User: An arginine lies beside a stretch of hydrophobic side chains on a β-sheet of my target, a putative nickel-responsive regulator from Archaea. A 78-residue helical minibinder is modelled against that sheet.

The target is: MGREMKFGVYIPKELAHELDECMKALGVTNKSKIIQEALRLFIAEHRWRVHGKALGAVIVLYNHDVPNVDESLTDIQHGFLDLILSSLHIHLSKNMCAQIIVVRGSTEQLKDLVGKLMELRGVELVRTVIIGLER

The starting binder is: NKESEESINYKLFQLIESYAKLIVLRLEAAEKGIDDPRIFEGLDSLEKLIKEAFEDNGISYEEIKKELNELKKAVKEN

Folding the sequences together gives this model.
Amino acid sequence: MGREMKFGVYIPKELAHELDECMKALGVTNKSKIIQEALRLFIAEHRWRVHGKALGAVIVLYNHDVPNVDESLTDIQHGFLDLILSSLHIHLSKNMCAQIIVVRGSTEQLKDLVGKLMELRGVELVRTVIIGLER
Amino acid sequence: NKESEESINYKLFQLIESYAKLIVLRLEAAEKGIDDPRIFEGLDSLEKLIKEAFEDNGISYEEIKKELNELKKAVKEN
């Protein structure tokens, strides 16, 4: 049985500016509706119906100017060496990088990896591409 | 120009997402023992388009390939 959730959020200045520009371009004003749609997208991406083993990629967008972010990303990945097949590092701009972390293994470990990456300071976005290996 | 630079970054992120999907599809084909030439022709065509888009934005496919090889080596040795 679900309950309503009402809570406040902090939105950093730069993200708030980007949201305002996006809203102006679309001609929309209802922030609550926008947040609900963003939450539906987040849920759809992370409600994996895959059990057991999976093959996939975790895509991390991050600001490499954040102190220690590169070390922290490496340290996290070292905790998942049996899951990670490879990782690619791509420079997007002066301060932004992406990594493609290719994975094969337990969906439980994959969720743990994704969660740790999402909580890391300097990581701005985590996306996943997941394919089940077992029926 | 910060806004122009930010827009380019999101476009490149979509290309990175597409490349990640291609990698996963190739690995899935290998996992399942699929060797249908039409599937690989399609994957090769998509990779060519993504590589051309990276080049249009100043990123070469070979740079991405080199990073993959170096990381595999580091992961295995650790």
């Amino acid at each position: 049985m679900g309950r309503e959730m009402k809570f406040g959020v902090y939105i950093p200045k730069e993200l708030a500016h980007e949201l305002d520009e996006c809203m102006k371009a679309l001609g929309v004003t209802n922030k609550s509706k926008i947040i609900q749609e963003a939450l539906r997208l987040f849920i759809a991406e992370h409600r994996w119906r895959v059990h057991g083993k999976a093959l996939g990629a975790v895509i991390v967008l991050y600001n490499h100017d954040v102190p220690n972010v590169d070390e922290s990303l490496t340290d996290i990945q070292h905790g998942f060496l049996d899951l990670i097949l490879s990782s690619l590092h791509i420079h997007l701009s002066k301060n932004m990088c992406a990594q493609i972390i290719v994975v094969r293994g337990s969906t439980e470990q994959l969720k743990d990896l994704v969660g740790k990456l999402m909580e890391l300071r300097g990581v701005e976005l985590v996306r996943t591409v997941i394919i089940g290996l077992e029926r | 120009n910060k806004e122009s630079e930010e827009s380019i970054n999101y476009k490149l992120f979509q290309l990175i997402e597409s490349y990640a999907k291609l990698i996963v599809l190739r690995l899935e084909a290998a996992e399942k023992g699929i060797d249908d030439p039409r599937i690989f022709e399609g994957l090769d065509s998509l990779e060519k388009l993504i590589k051309e888009a990276f080049e249009d934005n100043g990123i070469s496919y070979e740079e991405i390939k080199k990073e993959l090889n170096e990381l595999k080596k580091a992961v295995k040795e650790n």

Advisor: Every structure and binding effect here is computed, with nothing measured. Each trial makes substitutions in the binder and is compared with the running best, initially your starting design.

User: The binder's F13 packs against target I59, L61, L125 and R127, while its E31 forms a salt bridge with target R104 and touches L133. Does F13→N + E31→N give better affinity?

Advisor: No, predicted affinity is far poorer, and no reliable pose emerges. Losing an aromatic anchor and a charge pair together probably costs too much, though their shares cannot be separated.

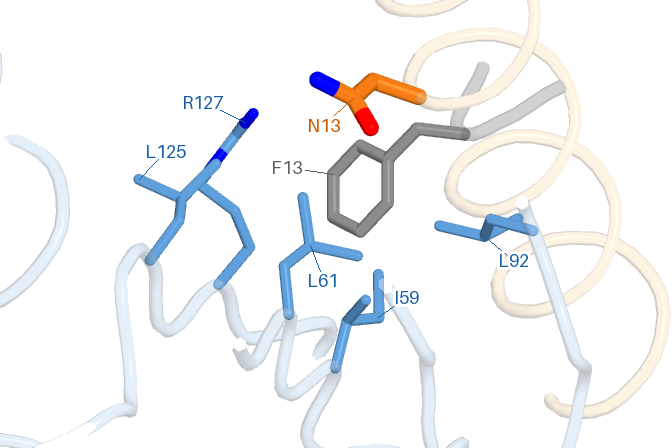
F13→N near target I59, L61, L125 and R127, with the old side chain gray, the new one orange and target residues blue. In every panel, a dashed line is a polar contact in that particular model; the text follows the consensus of the predictions, so the two can differ.

User: V75, in the binder's third helix, rests on target L81. Is V75→A favourable?

Advisor: It is predicted to be neutral. Alanine makes no lasting contact, while binder L71 picks up target H78. The L81 contact seems dispensable.

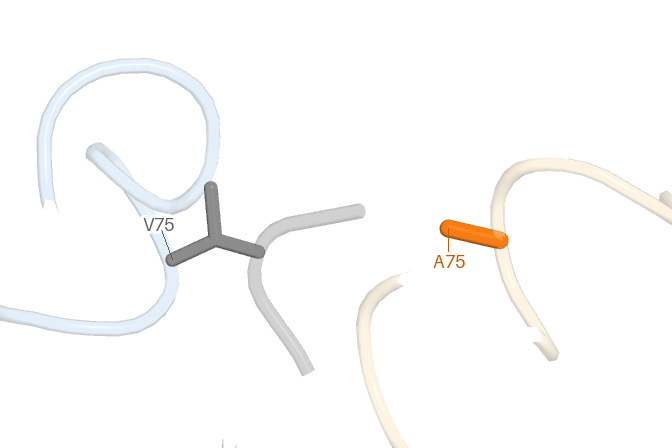
V75→A, with the old binder overlaid on the new pose and no target residue near enough to draw.

User: Binder E28 lies against target I131, and binder E67 grazes target H89. Should I expect E28→Q + E67→V to leave binding intact?

Advisor: Expect a change for the worse. Q28 keeps I131 and V67 meets target L88, but the pose shifts, and binder E17, I23 and L68 lose packing. That rearrangement may outweigh the gains; neither substitution is isolated.

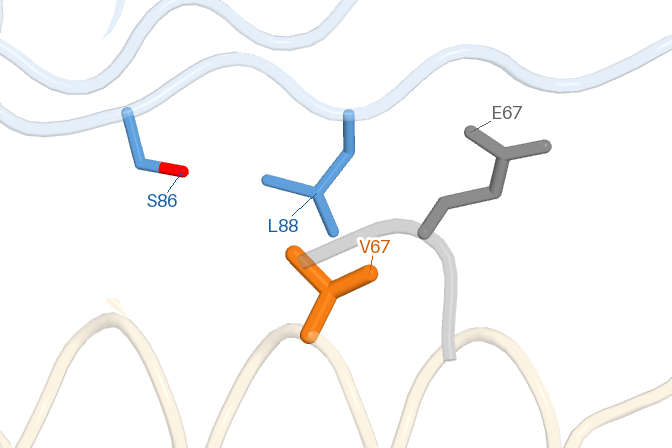
E67→V near target S86 and L88, with the old binder overlaid on the new pose.

User: I8, early in the binder's first helix, has no stable target contact. Does I8→R improve affinity?

Advisor: Yes, predicted affinity is better, and this becomes the running best. R8 hydrogen-bonds to the backbone of target L92. Its long, polar side chain probably secures a loop that isoleucine cannot bond to, although packing elsewhere changes too.

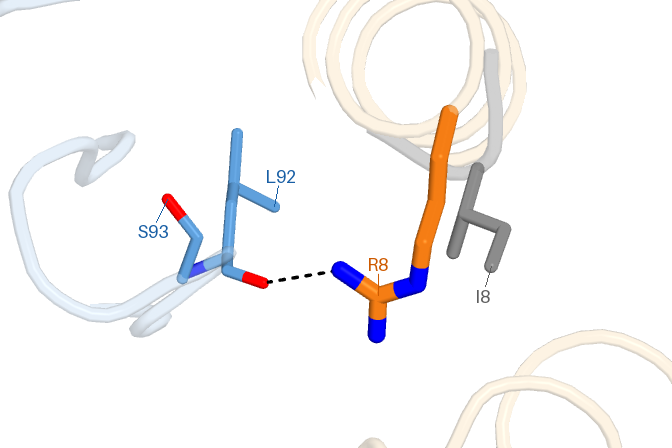
I8→R beside target L92 and S93.

User: Binder I16 sits among target I90, L92, A98 and I100. Is I16→Q a favourable change?

Advisor: No, it is modelled as unfavourable. Q16 touches target I59 and A98, and binder R8 loses its hydrogen bond. A polar amide probably fits poorly in such hydrophobic surroundings.

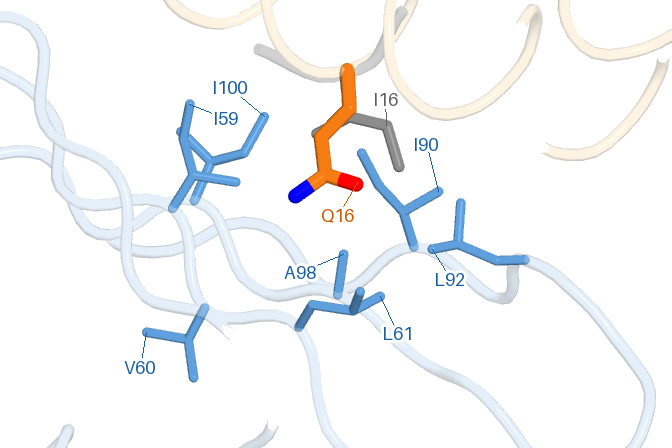
I16→Q among target I59, I90, L92, A98 and I100.

User: With binder I16 in that same patch and E28 on target I131, would I16→V + E28→L change binding?

Advisor: Yes, for the better in the prediction, and both are carried forward. V16 retains target I90, A98 and I100, while L28 spans target L55 and I131. Valine keeps the patch nonpolar and leucine plausibly suits its neighbours better than glutamate, but the credit belongs to the pair.

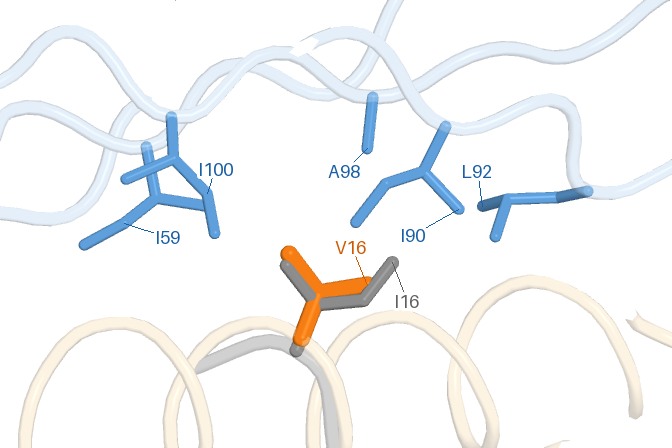
I16→V facing target I90, A98 and I100.

User: Binder L27 packs against target L55. Does L27→M bind more tightly than the running best?

Advisor: No, computed affinity is about equal, so leucine stays. M27 also reaches target V102, but contacts from the binder's third helix fall away, perhaps cancelling the gain.

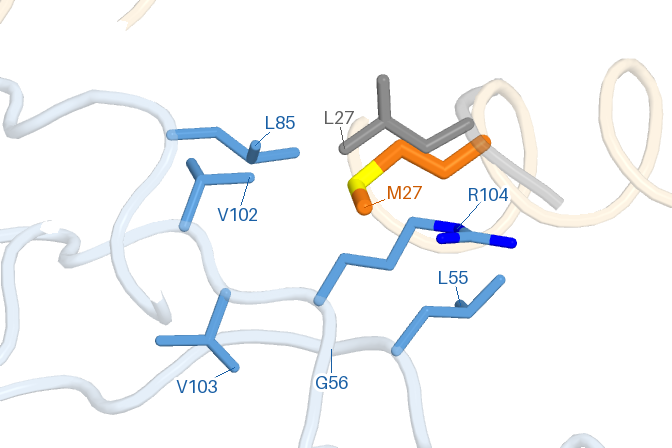
L27→M near target L55 and V102.

User: Binder E5 brushes target S93, K94 and N95, and binder V24 covers target G56, A57, V129 and I131. Is E5→A + V24→K favourable?

Advisor: No, it is predicted to be strongly unfavourable. A5 has no lasting contact, K24 loses A57, and binder L28 leaves I131. Placing a charge against hydrophobic strands is the likelier cause, though the substitutions come together.

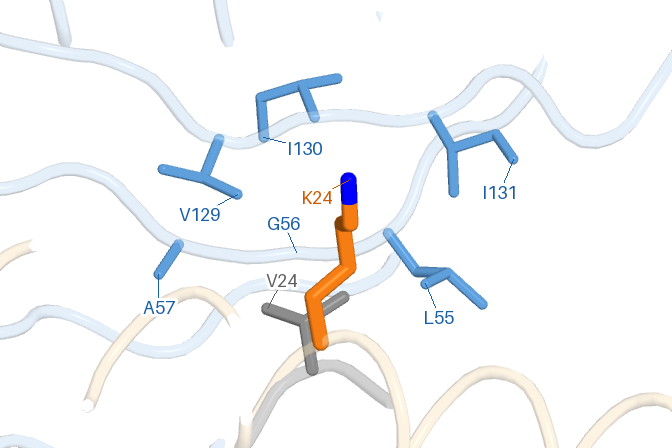
V24→K against target G56, A57, V129 and I131.

User: Would E5→G alone, at that light contact with the target's S93 loop, leave binding intact?

Advisor: Yes, predicted binding is intact, and the running best stands. G5 makes no stable contact, so this side chain seems to matter little, which adds to the suspicion on binder K24.

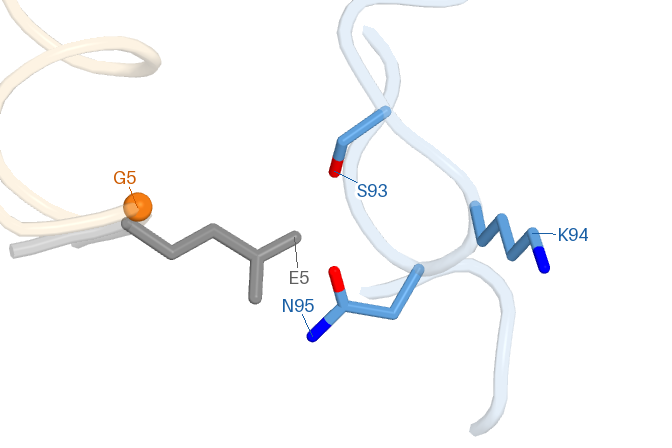
E5→G near target S93, K94 and N95.

User: Back at binder L27, on target L55, does L27→Y give better affinity?

Advisor: No, modelled affinity is about equal. The ring adds target L85 and V102, but the pose shifts and binder I23 and L71 lose V102. Extra bulk seems to trade one contact for another.

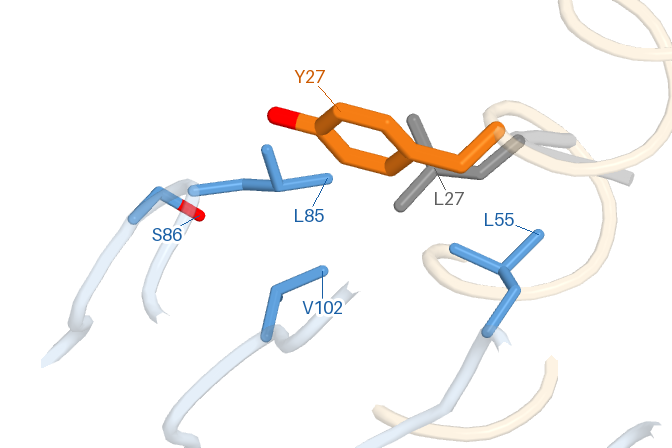
L27→Y near target L55, L85 and V102.

User: Binder E6 sits near the like-charged target E14, and binder L68 now lacks a stable contact. Is E6→P + L68→A favourable?

Advisor: The prediction is neutral, so neither is kept. P6 grazes target E18, A68 stays out of contact, and other contacts rearrange. Any relief of charge repulsion brings no evident net benefit.

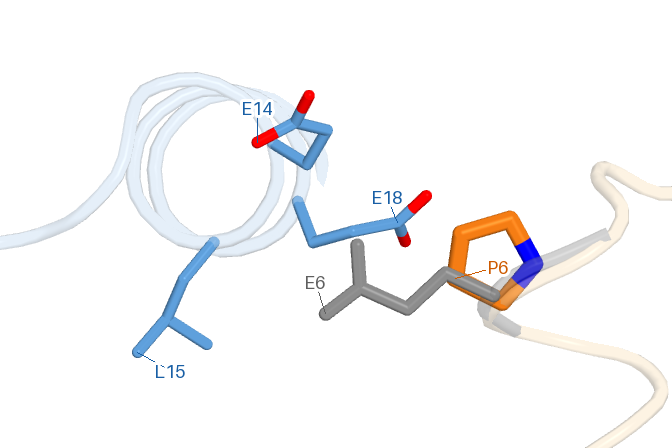
E6→P near target E14, L15 and E18.

User: Binder N9 hydrogen-bonds to target S93 and touches M96. Should I expect N9→L to change binding?

Advisor: No, expect it to stay intact, with N9 retained. L9 packs against target L92 and M96, so hydrophobic contact may compensate for the lost hydrogen bond.

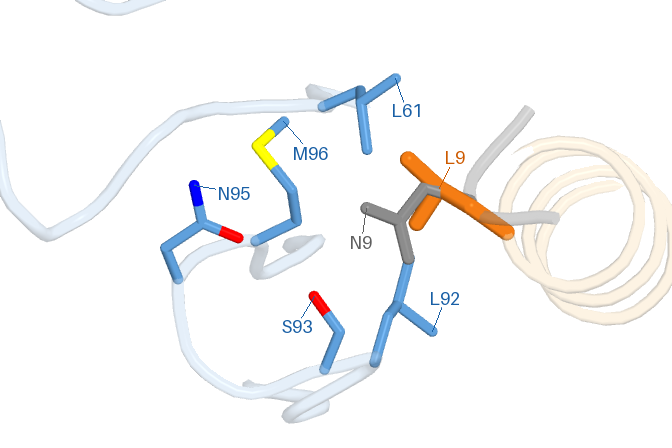
N9→L beside target L92, S93 and M96.

User: Binder E67 now packs against target L88 and hydrogen-bonds to the backbone of H89. Does E67→Q improve affinity?

Advisor: Yes, predicted affinity is better, making this the running best. Q67 has the same contacts, so they do not explain the gain. A neutral amide may be easier than a carboxylate to bury beside leucine.

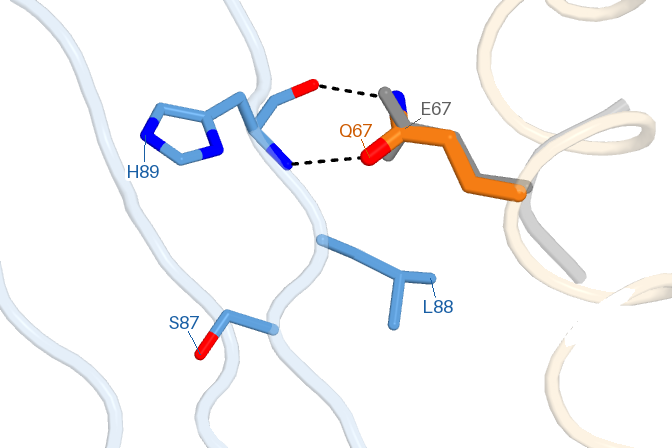
E67→Q beside target S87, L88 and H89.

User: Binder L27 rests on target L55, and binder E31 still pairs with target R104 and touches L133. Is L27→Y + E31→F favourable?

Advisor: No, it is computed to be unfavourable. Y27 again adds target L85 and V102, while F31 only skims R104. Since tyrosine alone is neutral in an earlier design, the missing salt bridge is the likelier cause.

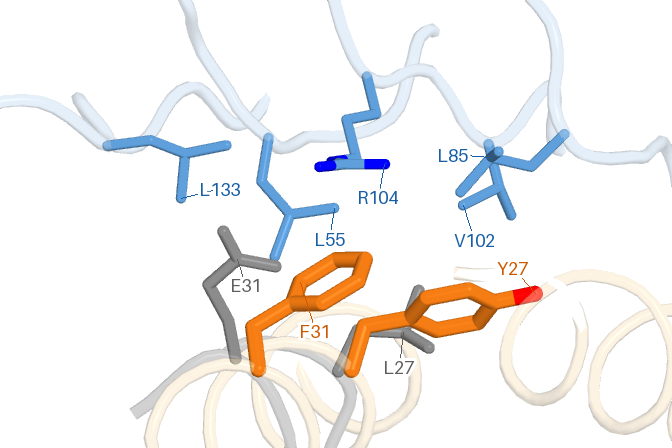
L27→Y + E31→F near target L55, L85, V102, R104 and L133.

User: Binder E6 now touches target E14 and lies near E18, with binder L27 on target L55. Would E6→P + L27→M leave binding intact?

Advisor: Yes, predicted binding holds, and the running best is unchanged. P6 grazes both glutamates and M27 adds target V102, while binder Y10 loses target L61 and its hydrogen bond to E124. These changes may offset each other.

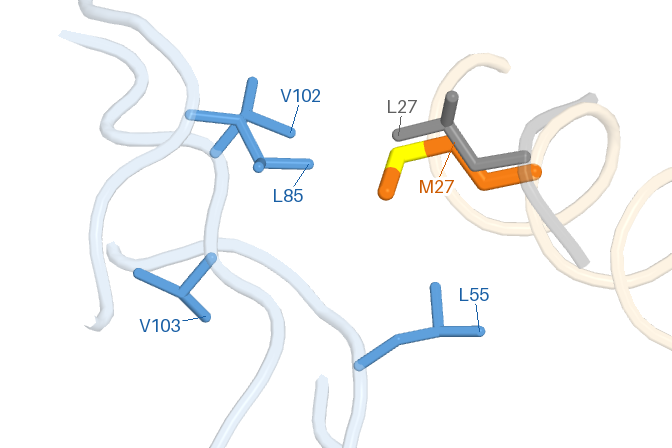
L27→M near target L55, L85 and V102.

User: Binder Y19 only brushes target L88 and I100, and the binder's terminal N78 has no stable contact. Does Y19→L + N78→Q give better affinity?

Advisor: Yes, modelled affinity is better, and both join the running best. L19 packs against I100, Q78 grazes target L85, and binder L68 gains L88. Leucine may seat more neatly than the ring, but neither substitution is tested alone.

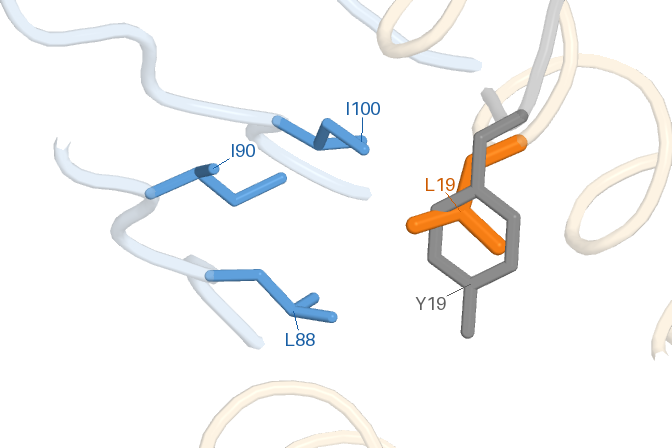
Y19→L near target L88, I90 and I100.

User: E3, near the binder's N-terminus, has no lasting target contact. Is E3→R favourable?

Advisor: It is predicted to be neutral and is not kept. R3 only just reaches target E21, probably too loosely for the opposite charges to help.

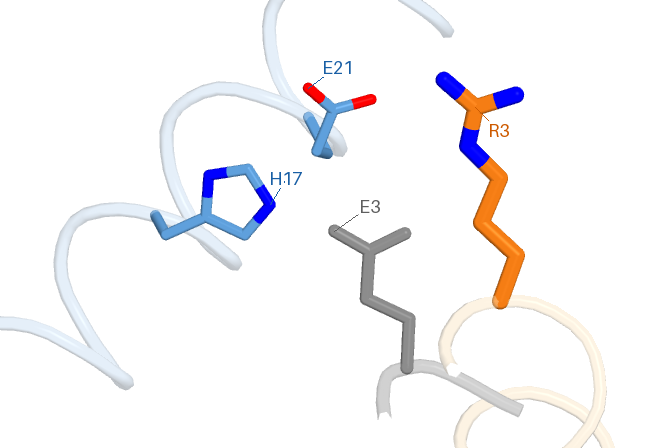
E3→R near target H17 and E21.

User: The binder's own I59, in a loop, touches target L92. Should I expect I59→Y to change binding?

Advisor: No, expect it to stay intact, so isoleucine remains. Y59 packs against target I90 and H91 and hydrogen-bonds to the H91 backbone. Binder F54 loses I90, so this may be merely an exchange.

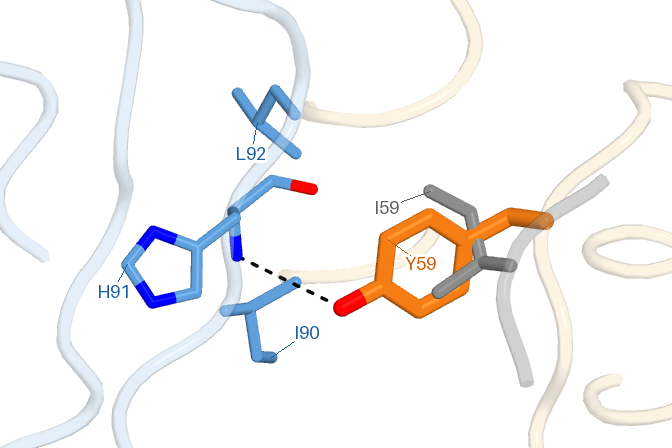
Binder I59→Y near target I90, H91 and L92.

User: Binder I23 packs against target L88, I100 and V102. Does I23→V improve affinity?

Advisor: No, computed affinity is about equal, and I23 stays. V23 only skims V102; the contacts do not explain why that loss costs so little.

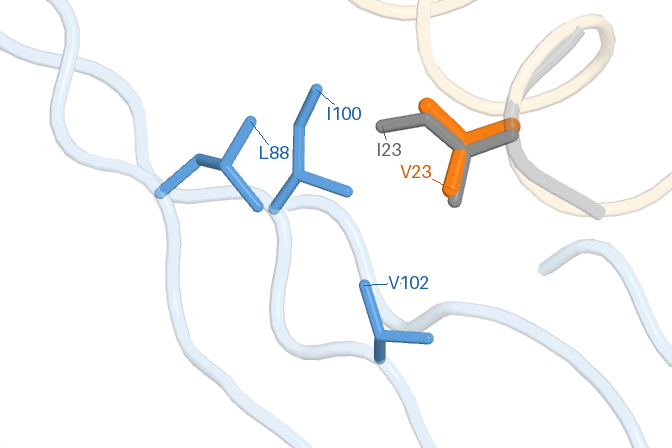
I23→V near target L88, I100 and V102.

User: Which design comes out best, and what does this target want?

Advisor: The best carries I8→R + I16→V + Y19→L + E28→L + E67→Q + N78→Q. It is predicted to bind far better than the start, with a confidently modelled interface.

Its sequence is: NKESEESRNYKLFQLVESLAKLIVLRLLAAEKGIDDPRIFEGLDSLEKLIKEAFEDNGISYEEIKKQLNELKKAVKEQ

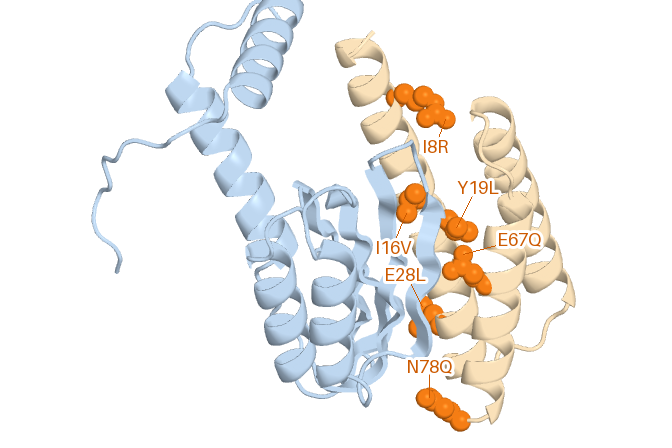
The final complex, with the target pale blue, the binder pale orange and side chains that differ from the start as orange spheres.

The predictions favour a hydrophobic face on the binder's first helix. F13 covers target I59, L61 and L125, V16 and L19 meet target I100, and V24 and L28 lie against target I131. Evidence for these individual side chains comes mostly from paired substitutions.

Around that face, they favour polar partners: binder R8 and Q67 for the backbones of target L92 and H89, and binder E31 for target R104. Binder E17 also pairs with target R127, though it is never varied.

They argue against a polar residue at binder position 16 and, less directly, against a charge at 24 or the loss of F13 or E31. The substitutions tried at binder positions 3, 5, 6, 9, 23, 27, 59, 68 and 75 show little predicted effect, so extra contacts alone are no reason to expect tighter binding.